# Nanobody variants against a YceI-like protein

The target is a lipid/polyisoprenoid-binding YceI-like domain-containing protein from Vibrionaceae.

Target sequence: MTTHFFRVDYSAGLSGFALFAMSDEKVRGTDVAGLSYRGSYKQSGSTIKANVSMSIPAGTQLVTGTCPEHQSFDFPINFDTERPIQTQLSLPIGQISVAITPLP

Starting nanobody, numbered sequentially along the chain: EVQLLESGGGEVQPGGSLRLSCAASGFTFSDNWMSWYRQAPGKQREWVSTIINDGRLWYAESVKGRFTISRDNAKNTLYLQMSSLRAEDTAVYYCAKEVQDDDTNYNQPPVYWGQGTLVTVKP

Co-folded model of the target and the binder:
């Protein structure tokens, strides 16, 4: 069984980090702001291409204000099991700078 | 203007060692992720190693345990110490400044490259 772990540092609006685990073509994650992440991935060599659903609970403090109800946003994102990645995500809540680092 | 100048390449016997250097200018070196890539004749350029601004580092599986990336922020210099060299390590080695991808979903981040330095491991 091979499980891949990643740390995802983000800034712009919500500053913090998330931890992701990827196994059996499933993505699971959570972060320090209470957001949760679920999804699926396909792996080709060291490259992981994921489709992730970010779940934002009601009451979460965003740059745009308190989130009035539960929201979910889907986005594609790449991971690499060998190397770190810098990218930006363009979400309805704004541009989010993301640094993804693989964990041992 | 970003400038990256690699040096330290040459011929070496199998099992030998070389140290590559990359002099950087035109940007705040200490704030940037720096990488080494290599390109063997007839092959695509491949990632070798990355060191980020807090000192954490990563290696391609093919070089783990044999290569060591480091940086000297006071000298704006990136290094690659190569040991236990093999014929398959023969390539032009490139210093790279990584840049953050934009949000257009393309497959490769934009990077700045040096001119490269040739490493030849004799058969």
């Amino acid at each position: 069984m091979t499980t891949h772990f990643f740390r995802v540092d983000y800034s712009a609006g919500l500053s913090g980090f998330a931890l992701f685990a990827m196994s059996d073509e499933k993505v699971r994650g959570t972060d320090v702001a209470g957001l949760s992440y679920r999804g699926s991935y396909k792996q080709s060599g060291s490259t992981i291409k994921a489709n992730v659903s970010m779940s934002i609970p009601a009451g979460t403090q965003l740059v745009t204000g308190t989130c009035p109800e539960h929201q979910s946003f889907d986005f594609p994102i790449n991971f690499d099991t060998e190397r770190p990645i810098q990218t930006q995500l363009s979400l309805p809540i704004g541009q989010i700078s993301v640094a993804i680092t693989p964990l041992p | 203007e970003v400038q990256l100048l690699e040096s330290g390449g040459g011929e070496v016997q199998p099992g030998g060692s070389l140290r590559l250097s990359c002099a950087a200018s035109g940007f705040t070196f200490s704030d940037n992720w720096m990488s080494w890539y290599r390109q063997a004749p007839g092959k695509q350029r491949e990632w070798v190693s990355t060191i980020i601004n807090d000192g954490r580092l990563w290696y391609a599986e093919s070089v783990k345990g044999r290569f060591t990336i480091s940086r000297d922020n006071a000298k704006n210099t990136l290094y690659l110490q190569m040991s236990s060299l093999r014929a398959e390590d023969t390539a032009v080695y490139y210093c790279a400044k990584e840049v953050q991808d934009d949000d257009t979903n393309y497959n490769q981040p934009p990077v700045y490259w040096g001119q490269g330095t040739l490493v030849t491991v004799k058969p």

All structures and outcomes here come from computed predictions, and none from measurement.

## 1. Tryptophan 33 to asparagine

Changing the binder's tryptophan 33 to asparagine, in CDR1, makes predicted affinity far lower than that of the starting design, our incumbent. The tryptophan lies against target Pro84, Ile85, Gln86 and Ala99. With asparagine the binder cannot be placed reliably, probably because a small polar amide cannot cover the surface that the broad indole ring does.

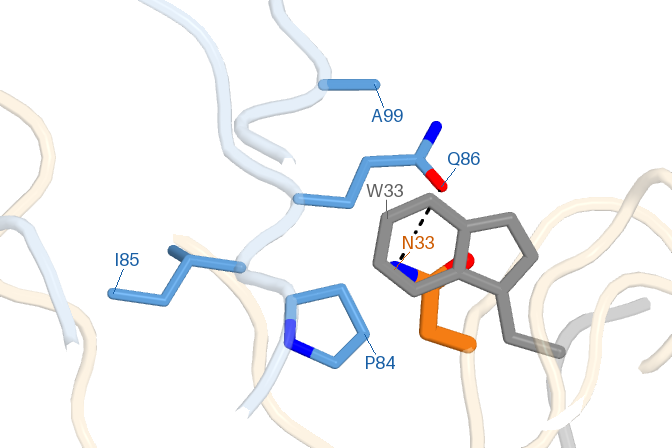
Tryptophan 33 to asparagine, with the old side chain gray, the new one orange, and target Pro84, Ile85, Gln86 and Ala99 blue. In every panel, a dashed line is a polar contact in that particular model; only those that persist from model to model count as bonds in the text.

## 2. Threonine 50 to tyrosine, aspartate 103 to glycine

Threonine 50 to tyrosine in CDR2, with aspartate 103 to glycine in CDR3, is predicted to be strongly deleterious. In the incumbent, Thr50 rests on target Pro84, while Asp103 only grazes target Gln88 and Ser90. The variant has no dependable binding geometry. Tyrosine may crowd the proline and glycine may loosen the loop, but their effects cannot be separated.

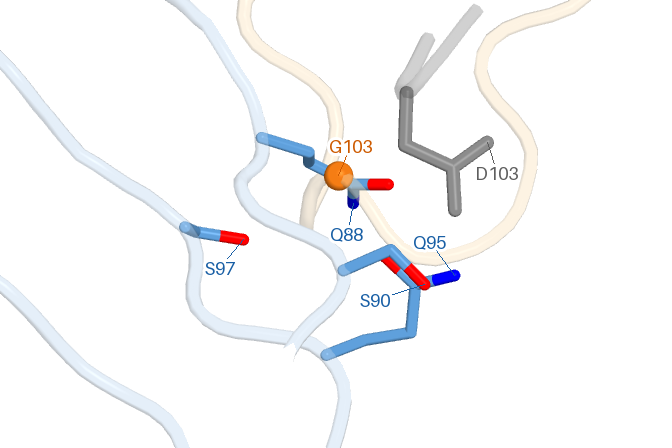
Aspartate 103 to glycine near target Gln88 and Ser90, with the variant laid onto the earlier design's pose.

## 3. Isoleucine 52 to phenylalanine

Predicted affinity decreases sharply with isoleucine 52 to phenylalanine in CDR2. The incumbent's Ile52 makes only glancing contact with target Pro84, yet enlarging it leaves the binder's placement uncertain. A light contact need not mean spare room: a rigid aromatic ring may not fit where the branched side chain does.

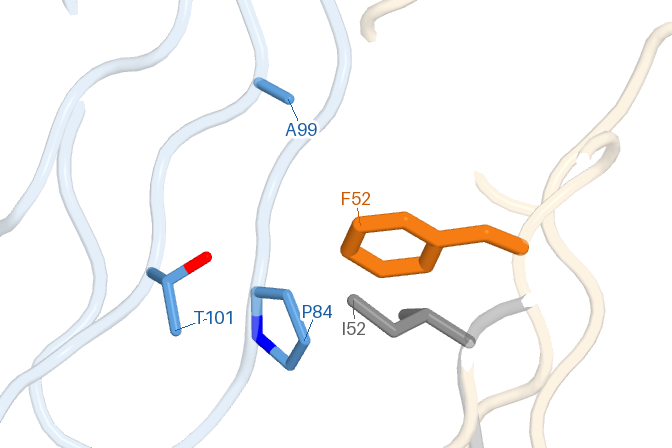
Isoleucine 52 to phenylalanine beside target Pro84, Ala99 and Thr101.

## 4. Arginine 56 to isoleucine, tyrosine 59 to threonine

Two CDR2 substitutions, arginine 56 to isoleucine and tyrosine 59 to threonine, are predicted to destabilize the complex greatly. Binder Arg56 sits near the similarly charged target Arg7, and binder Tyr59 brushes target Glu82. Removing a repulsion would ordinarily help, so these contacts do not explain the loss, and the variant gives no trustworthy structure to inspect.

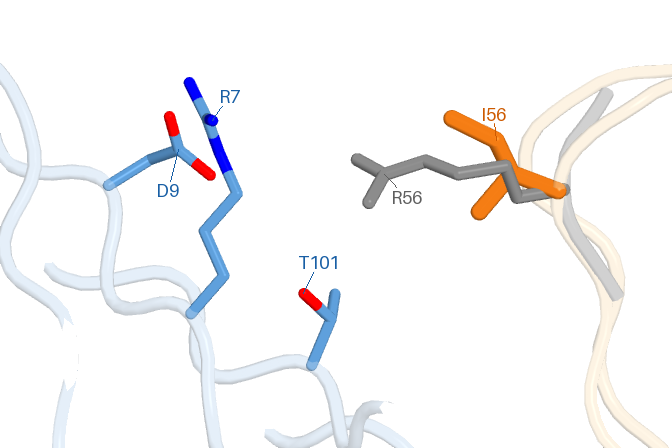
Arginine 56 to isoleucine near target Arg7, Asp9 and Thr101, with the variant laid onto the earlier design's pose.

## 5. Threonine 50 to glutamine

With threonine 50 to glutamine alone, predicted affinity is much lower. The compact CDR2 threonine fits against target Pro84, whereas the glutamine variant has no well-defined position on the target. Both side chains are polar and uncharged, which suggests that length or shape is the difficulty.

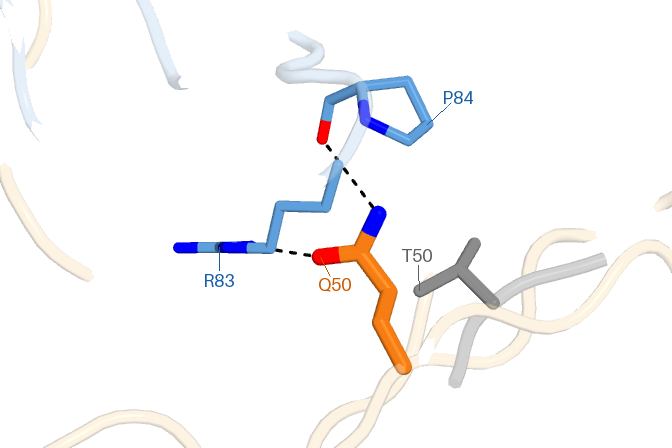
Threonine 50 to glutamine beside target Arg83 and Pro84.

## 6. Aspartate 103 to asparagine

Aspartate 103 to asparagine in CDR3 is predicted to be beneficial, and this variant becomes the incumbent. Aspartate skims target Gln88 and Ser90, and asparagine is just as lightly engaged with target Thr87 and Gln88. The contacts explain little. Since the substitution keeps the size and removes a charge, a neutral amide may simply be easier to accommodate beside these uncharged residues.

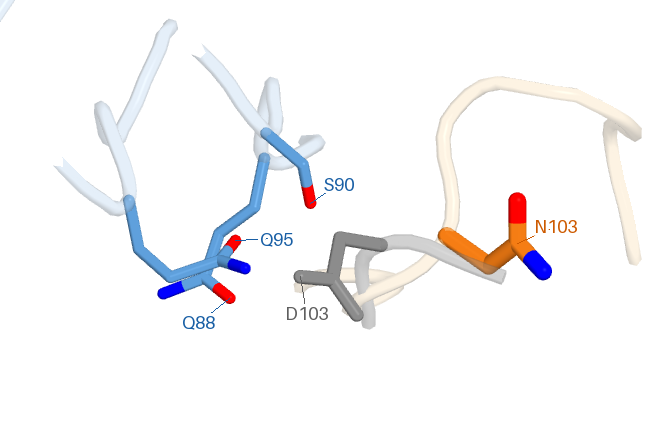
Aspartate 103 to asparagine near target Gln88, Ser90 and Gln95.

## 7. Tryptophan 33 to glutamine

Predicted affinity decreases steeply when the new incumbent takes tryptophan 33 to glutamine. The ring that covers target Pro84, Ile85, Gln86 and Ala99 is gone, and no reliable arrangement emerges. Glutamine reaches farther than the asparagine of variant 1 but is no rescue, suggesting that this CDR1 position needs a broad, flat surface.

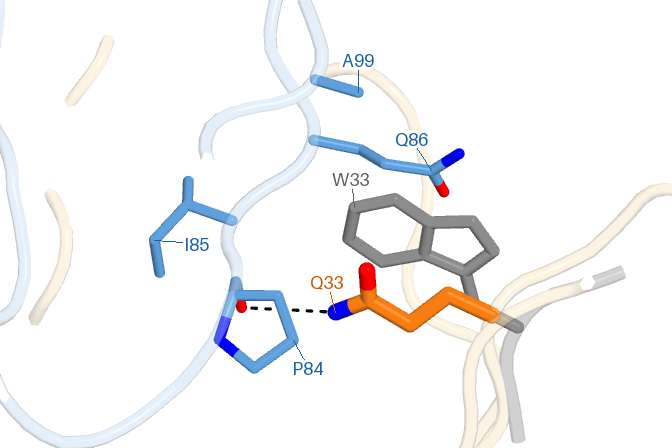
Tryptophan 33 to glutamine beside target Pro84, Ile85, Gln86 and Ala99.

## 8. Aspartate 101 to threonine, asparagine 103 to glutamine

Together, aspartate 101 to threonine and asparagine 103 to glutamine are predicted to stabilize the complex, and both CDR3 substitutions pass into the incumbent.

Binder Asp101 shares a backbone-to-backbone hydrogen bond with target Gln88. Threonine pairs with the backbone of target Gln86 instead, through both main chain and hydroxyl, and its main chain also bonds to target Thr87. Where binder Asn103 hardly reaches the surface, Gln103 lies against target Ile77, Asn78 and Leu89 and hydrogen-bonds to Asn78 and Thr87.

Binder Gln100 gives up its bond to the backbone of target Thr87. Overall, the loop appears to settle more closely along the target's strands, though neither substitution can take the credit alone.

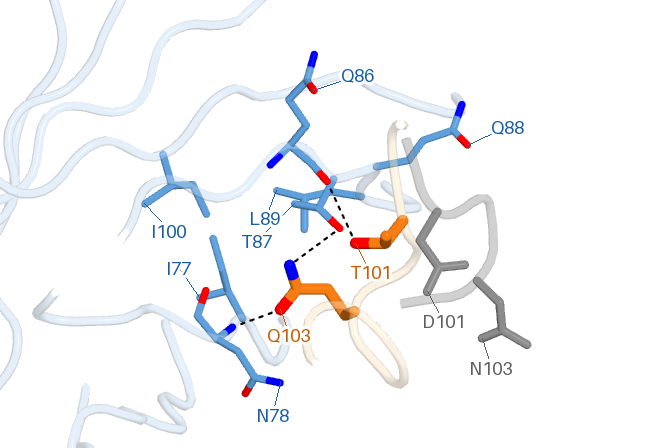
Asparagine 103 to glutamine and aspartate 101 to threonine near target Ile77, Asn78 and Gln86 through Leu89, with the old binder laid onto the new pose.

## 9. Glutamate 98 to serine

Glutamate 98 to serine, in CDR3, gives far lower predicted affinity. The incumbent's glutamate forms a salt bridge with target Arg83. Serine has neither the charge nor the reach to replace it, a likely reason why this variant cannot be positioned with confidence.

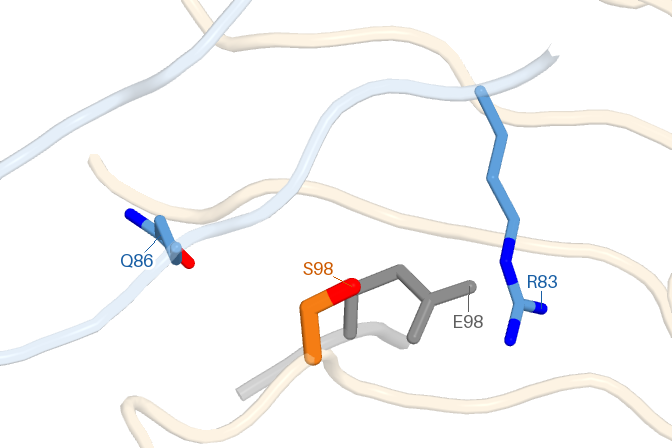
Glutamate 98 to serine near target Arg83 and Gln86.

## 10. Glutamine 100 to leucine, glutamine 103 to aspartate

Combining glutamine 100 to leucine with glutamine 103 to aspartate in CDR3 is predicted to be deleterious. Leucine keeps the contact with target Gln86, Thr87 and Gln88 but cannot hydrogen-bond to target Ser97. Aspartate loses the bonds to target Asn78 and Thr87, lying instead against Gln88 and Leu89 and bonding to the Ser90 backbone.

Binder Thr101 gains a bond to target Thr87, and binder Arg56 is no longer close to target Arg7, but these changes apparently do not compensate.

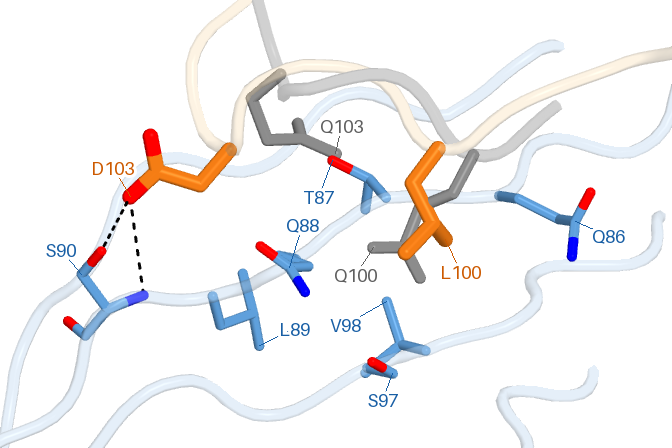
Glutamine 103 to aspartate and glutamine 100 to leucine near target Gln86 through Ser90 and Ser97.

## 11. Tryptophan 58 to serine

Tryptophan 58 to serine in CDR2 is predicted to destabilize the complex severely. The indole lies against target Pro84, Thr101 and Pro102 and donates a hydrogen bond to the Pro102 backbone. Serine leaves the binding mode unresolved. Proline rings make good partners for aromatic faces, and so small a side chain probably leaves them uncovered.

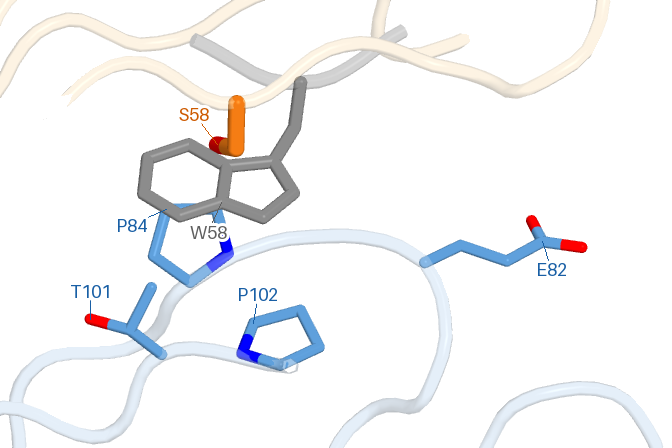
Tryptophan 58 to serine beside target Glu82, Pro84, Thr101 and Pro102.

## 12. Glutamate 98 to tyrosine

Predicted affinity is far lower with glutamate 98 to tyrosine. The substitution removes the carboxylate that pairs with target Arg83, and the modelled complex becomes unreliable. Since neither small serine nor large tyrosine serves here, the missing negative charge is the simplest shared explanation.

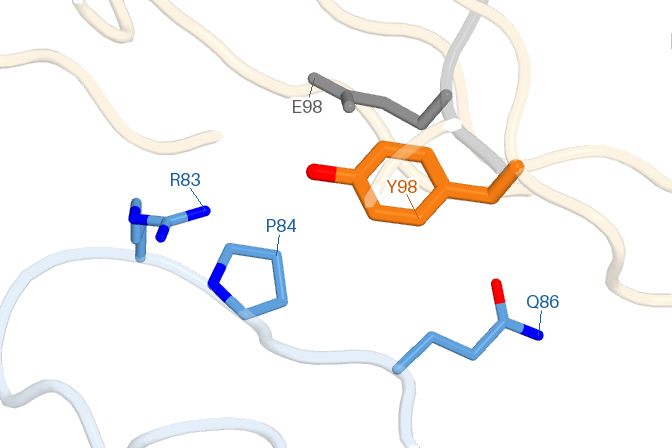
Glutamate 98 to tyrosine near target Arg83, Pro84 and Gln86.

## 13. Tryptophan 33 to tyrosine, arginine 56 to glutamine

This variant pairs tryptophan 33 to tyrosine with arginine 56 to glutamine, and predicted affinity decreases greatly. Tyrosine still meets target Pro84, Gln86 and Ala99 but misses Ile85. The incumbent's Arg56, though near target Arg7, touches and hydrogen-bonds to target Thr101, whereas glutamine finds no lasting partner.

Elsewhere, binder Trp58 and Gln100 lose their bonds to target Pro102 and Ser97, respectively. New contacts, including binder Ile52 against target Pro84, seem insufficient to offset the losses. Either substitution could be responsible.

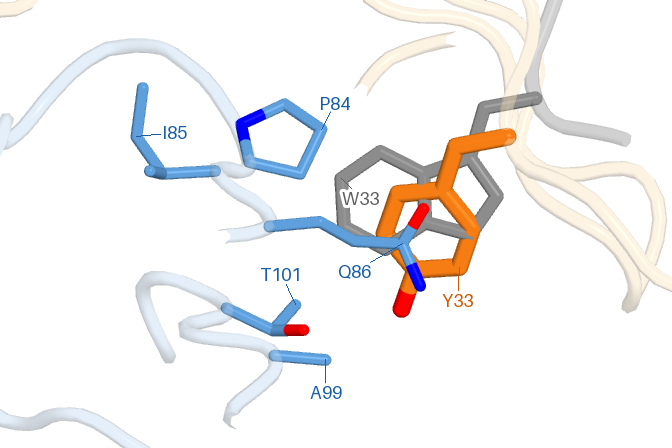
Tryptophan 33 to tyrosine beside target Pro84, Ile85, Gln86, Ala99 and Thr101.

## 14. Glutamate 98 to threonine, glutamine 103 to asparagine

Glutamate 98 to threonine with glutamine 103 to asparagine is predicted to be highly deleterious. Threonine forfeits the salt bridge to target Arg83 and only brushes Gln86. Asparagine remains well engaged, hydrogen-bonding to target Asn78 and, through its backbone, to Thr87 and Gln88.

Binder Tyr106 and Asn107 gain hydrogen bonds to target Arg83, while binder Arg56 loses its bond to target Thr101. Given variants 9 and 12, the lost salt bridge is the likelier cause.

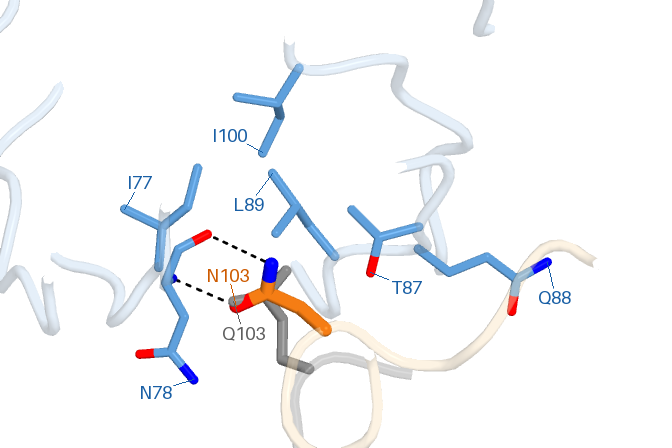
Glutamine 103 to asparagine near target Ile77, Asn78, Thr87, Gln88 and Leu89.

## 15. Threonine 50 to glutamine, glutamate 98 to arginine

A large decrease in predicted affinity follows threonine 50 to glutamine plus glutamate 98 to arginine. The first repeats the substitution of variant 5 beside target Pro84. The second puts a positive charge where target Arg83 had a negative partner. Both plausibly contribute, although the structure is too uncertain to show how.

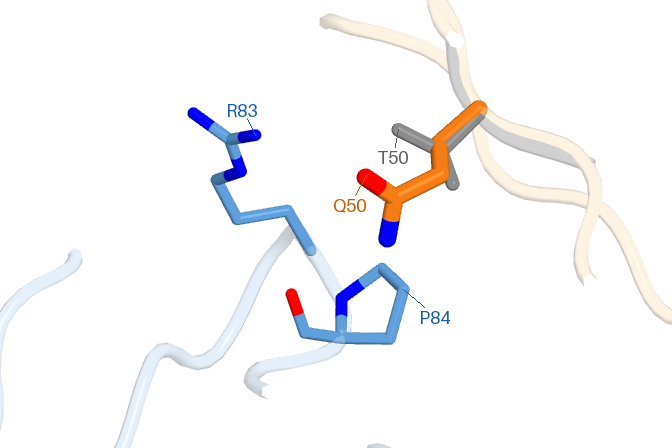
Threonine 50 to glutamine near target Arg83 and Pro84, with the variant laid onto the earlier design's pose.

## 16. Glutamine 103 to leucine

On its own, glutamine 103 to leucine is predicted to destabilize the complex. Leucine nestles against target Ile77, Thr87, Gln88 and Leu89, but the hydrogen bonds to target Asn78 and Thr87 disappear. Despite its hydrophobic neighbours, this CDR3 position appears to benefit from an amide that can bond as well as fill space.

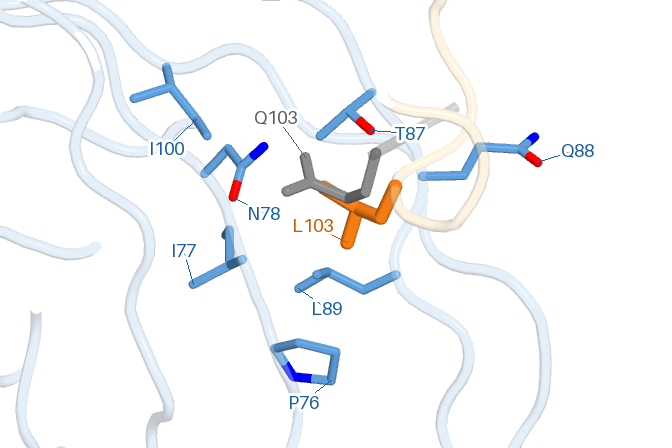
Glutamine 103 to leucine near target Ile77, Asn78, Thr87, Gln88 and Leu89.

## 17. Tryptophan 58 to phenylalanine, glutamine 103 to asparagine

With tryptophan 58 to phenylalanine and glutamine 103 to asparagine, predicted affinity is higher, and this variant replaces variant 8 as the incumbent. Phenylalanine still covers target Pro84, Thr101 and Pro102 without the indole's hydrogen bond, suggesting that the aromatic face matters more. Asparagine no longer lies against target Leu89 but stays on Ile77 and remains bonded to Asn78 and Thr87.

Elsewhere, binder Ile52 closes onto target Pro84, binder Arg56 forms a salt bridge with target Asp9, and binder Tyr106 bonds to target Asp80. The gain cannot be assigned to either substitution alone.

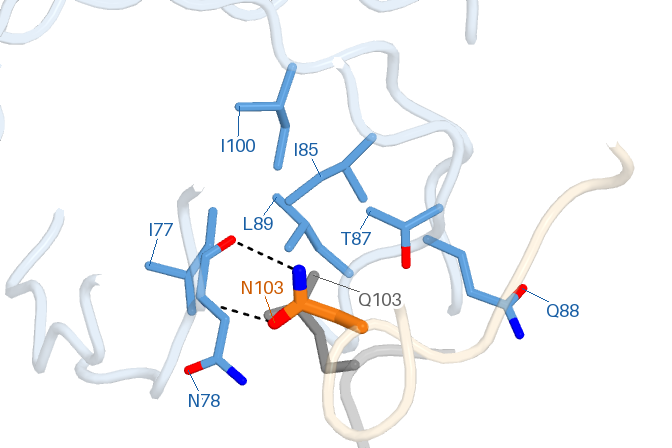
Glutamine 103 to asparagine near target Ile77, Asn78, Ile85, Thr87 and Leu89.

## 18. Phenylalanine 58 to methionine, asparagine 103 to alanine

Phenylalanine 58 to methionine with asparagine 103 to alanine is predicted to be strongly deleterious, so the incumbent stands. A flexible chain replaces the ring over target Pro84, Thr101 and Pro102, and alanine lacks the amide that bonds to the backbone of target Asn78. No convincing complex is modelled, and either loss could account for that.

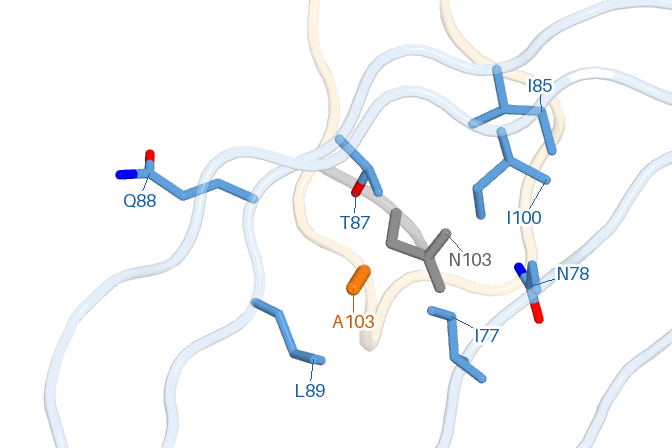
Asparagine 103 to alanine near target Ile77, Asn78, Ile85, Thr87 and Leu89.

## The overall best and what the predictions favor

Variant 17 is the best design, with far higher predicted affinity than the start. It carries tryptophan 58 to phenylalanine, aspartate 101 to threonine and aspartate 103 to asparagine.

Final sequence: EVQLLESGGGEVQPGGSLRLSCAASGFTFSDNWMSWYRQAPGKQREWVSTIINDGRLFYAESVKGRFTISRDNAKNTLYLQMSSLRAEDTAVYYCAKEVQTDNTNYNQPPVYWGQGTLVTVKP

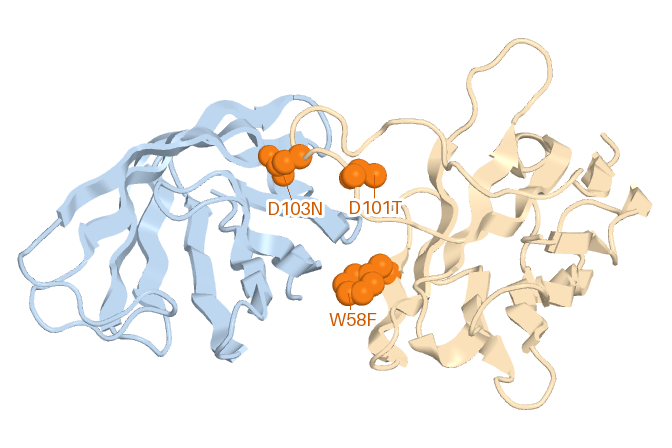
The whole final complex, with the target pale blue, the binder pale orange, and the substituted binder side chains Phe58, Thr101 and Asn103 as orange spheres.

The predictions favor a binder that fits closely around target Pro84, with tryptophan at 33, a compact threonine at 50, isoleucine at 52 and an aromatic ring at 58. Beside this cluster, they favor glutamate at 98 to pair with target Arg83, which also contacts the binder's framework Tyr37 and Trp47 and its CDR3 Asn107.

Along the target's strands, the favored CDR3 side chains are neutral and polar: glutamine at 100, threonine at 101 and an amide at 103, hydrogen-bonding among them to target Ser97, Gln86, Thr87 and Asn78. The best design also keeps Arg56 beside target Asp9 and Thr101. The evidence at binder positions 56, 100 and 101 is less direct, since they change only alongside other substitutions.

The predictions argue against replacing the rings at 33 or 58 with small polar groups, enlarging 50 or 52, removing the negative charge at 98, or putting aspartate or leucine in place of the amide at 103.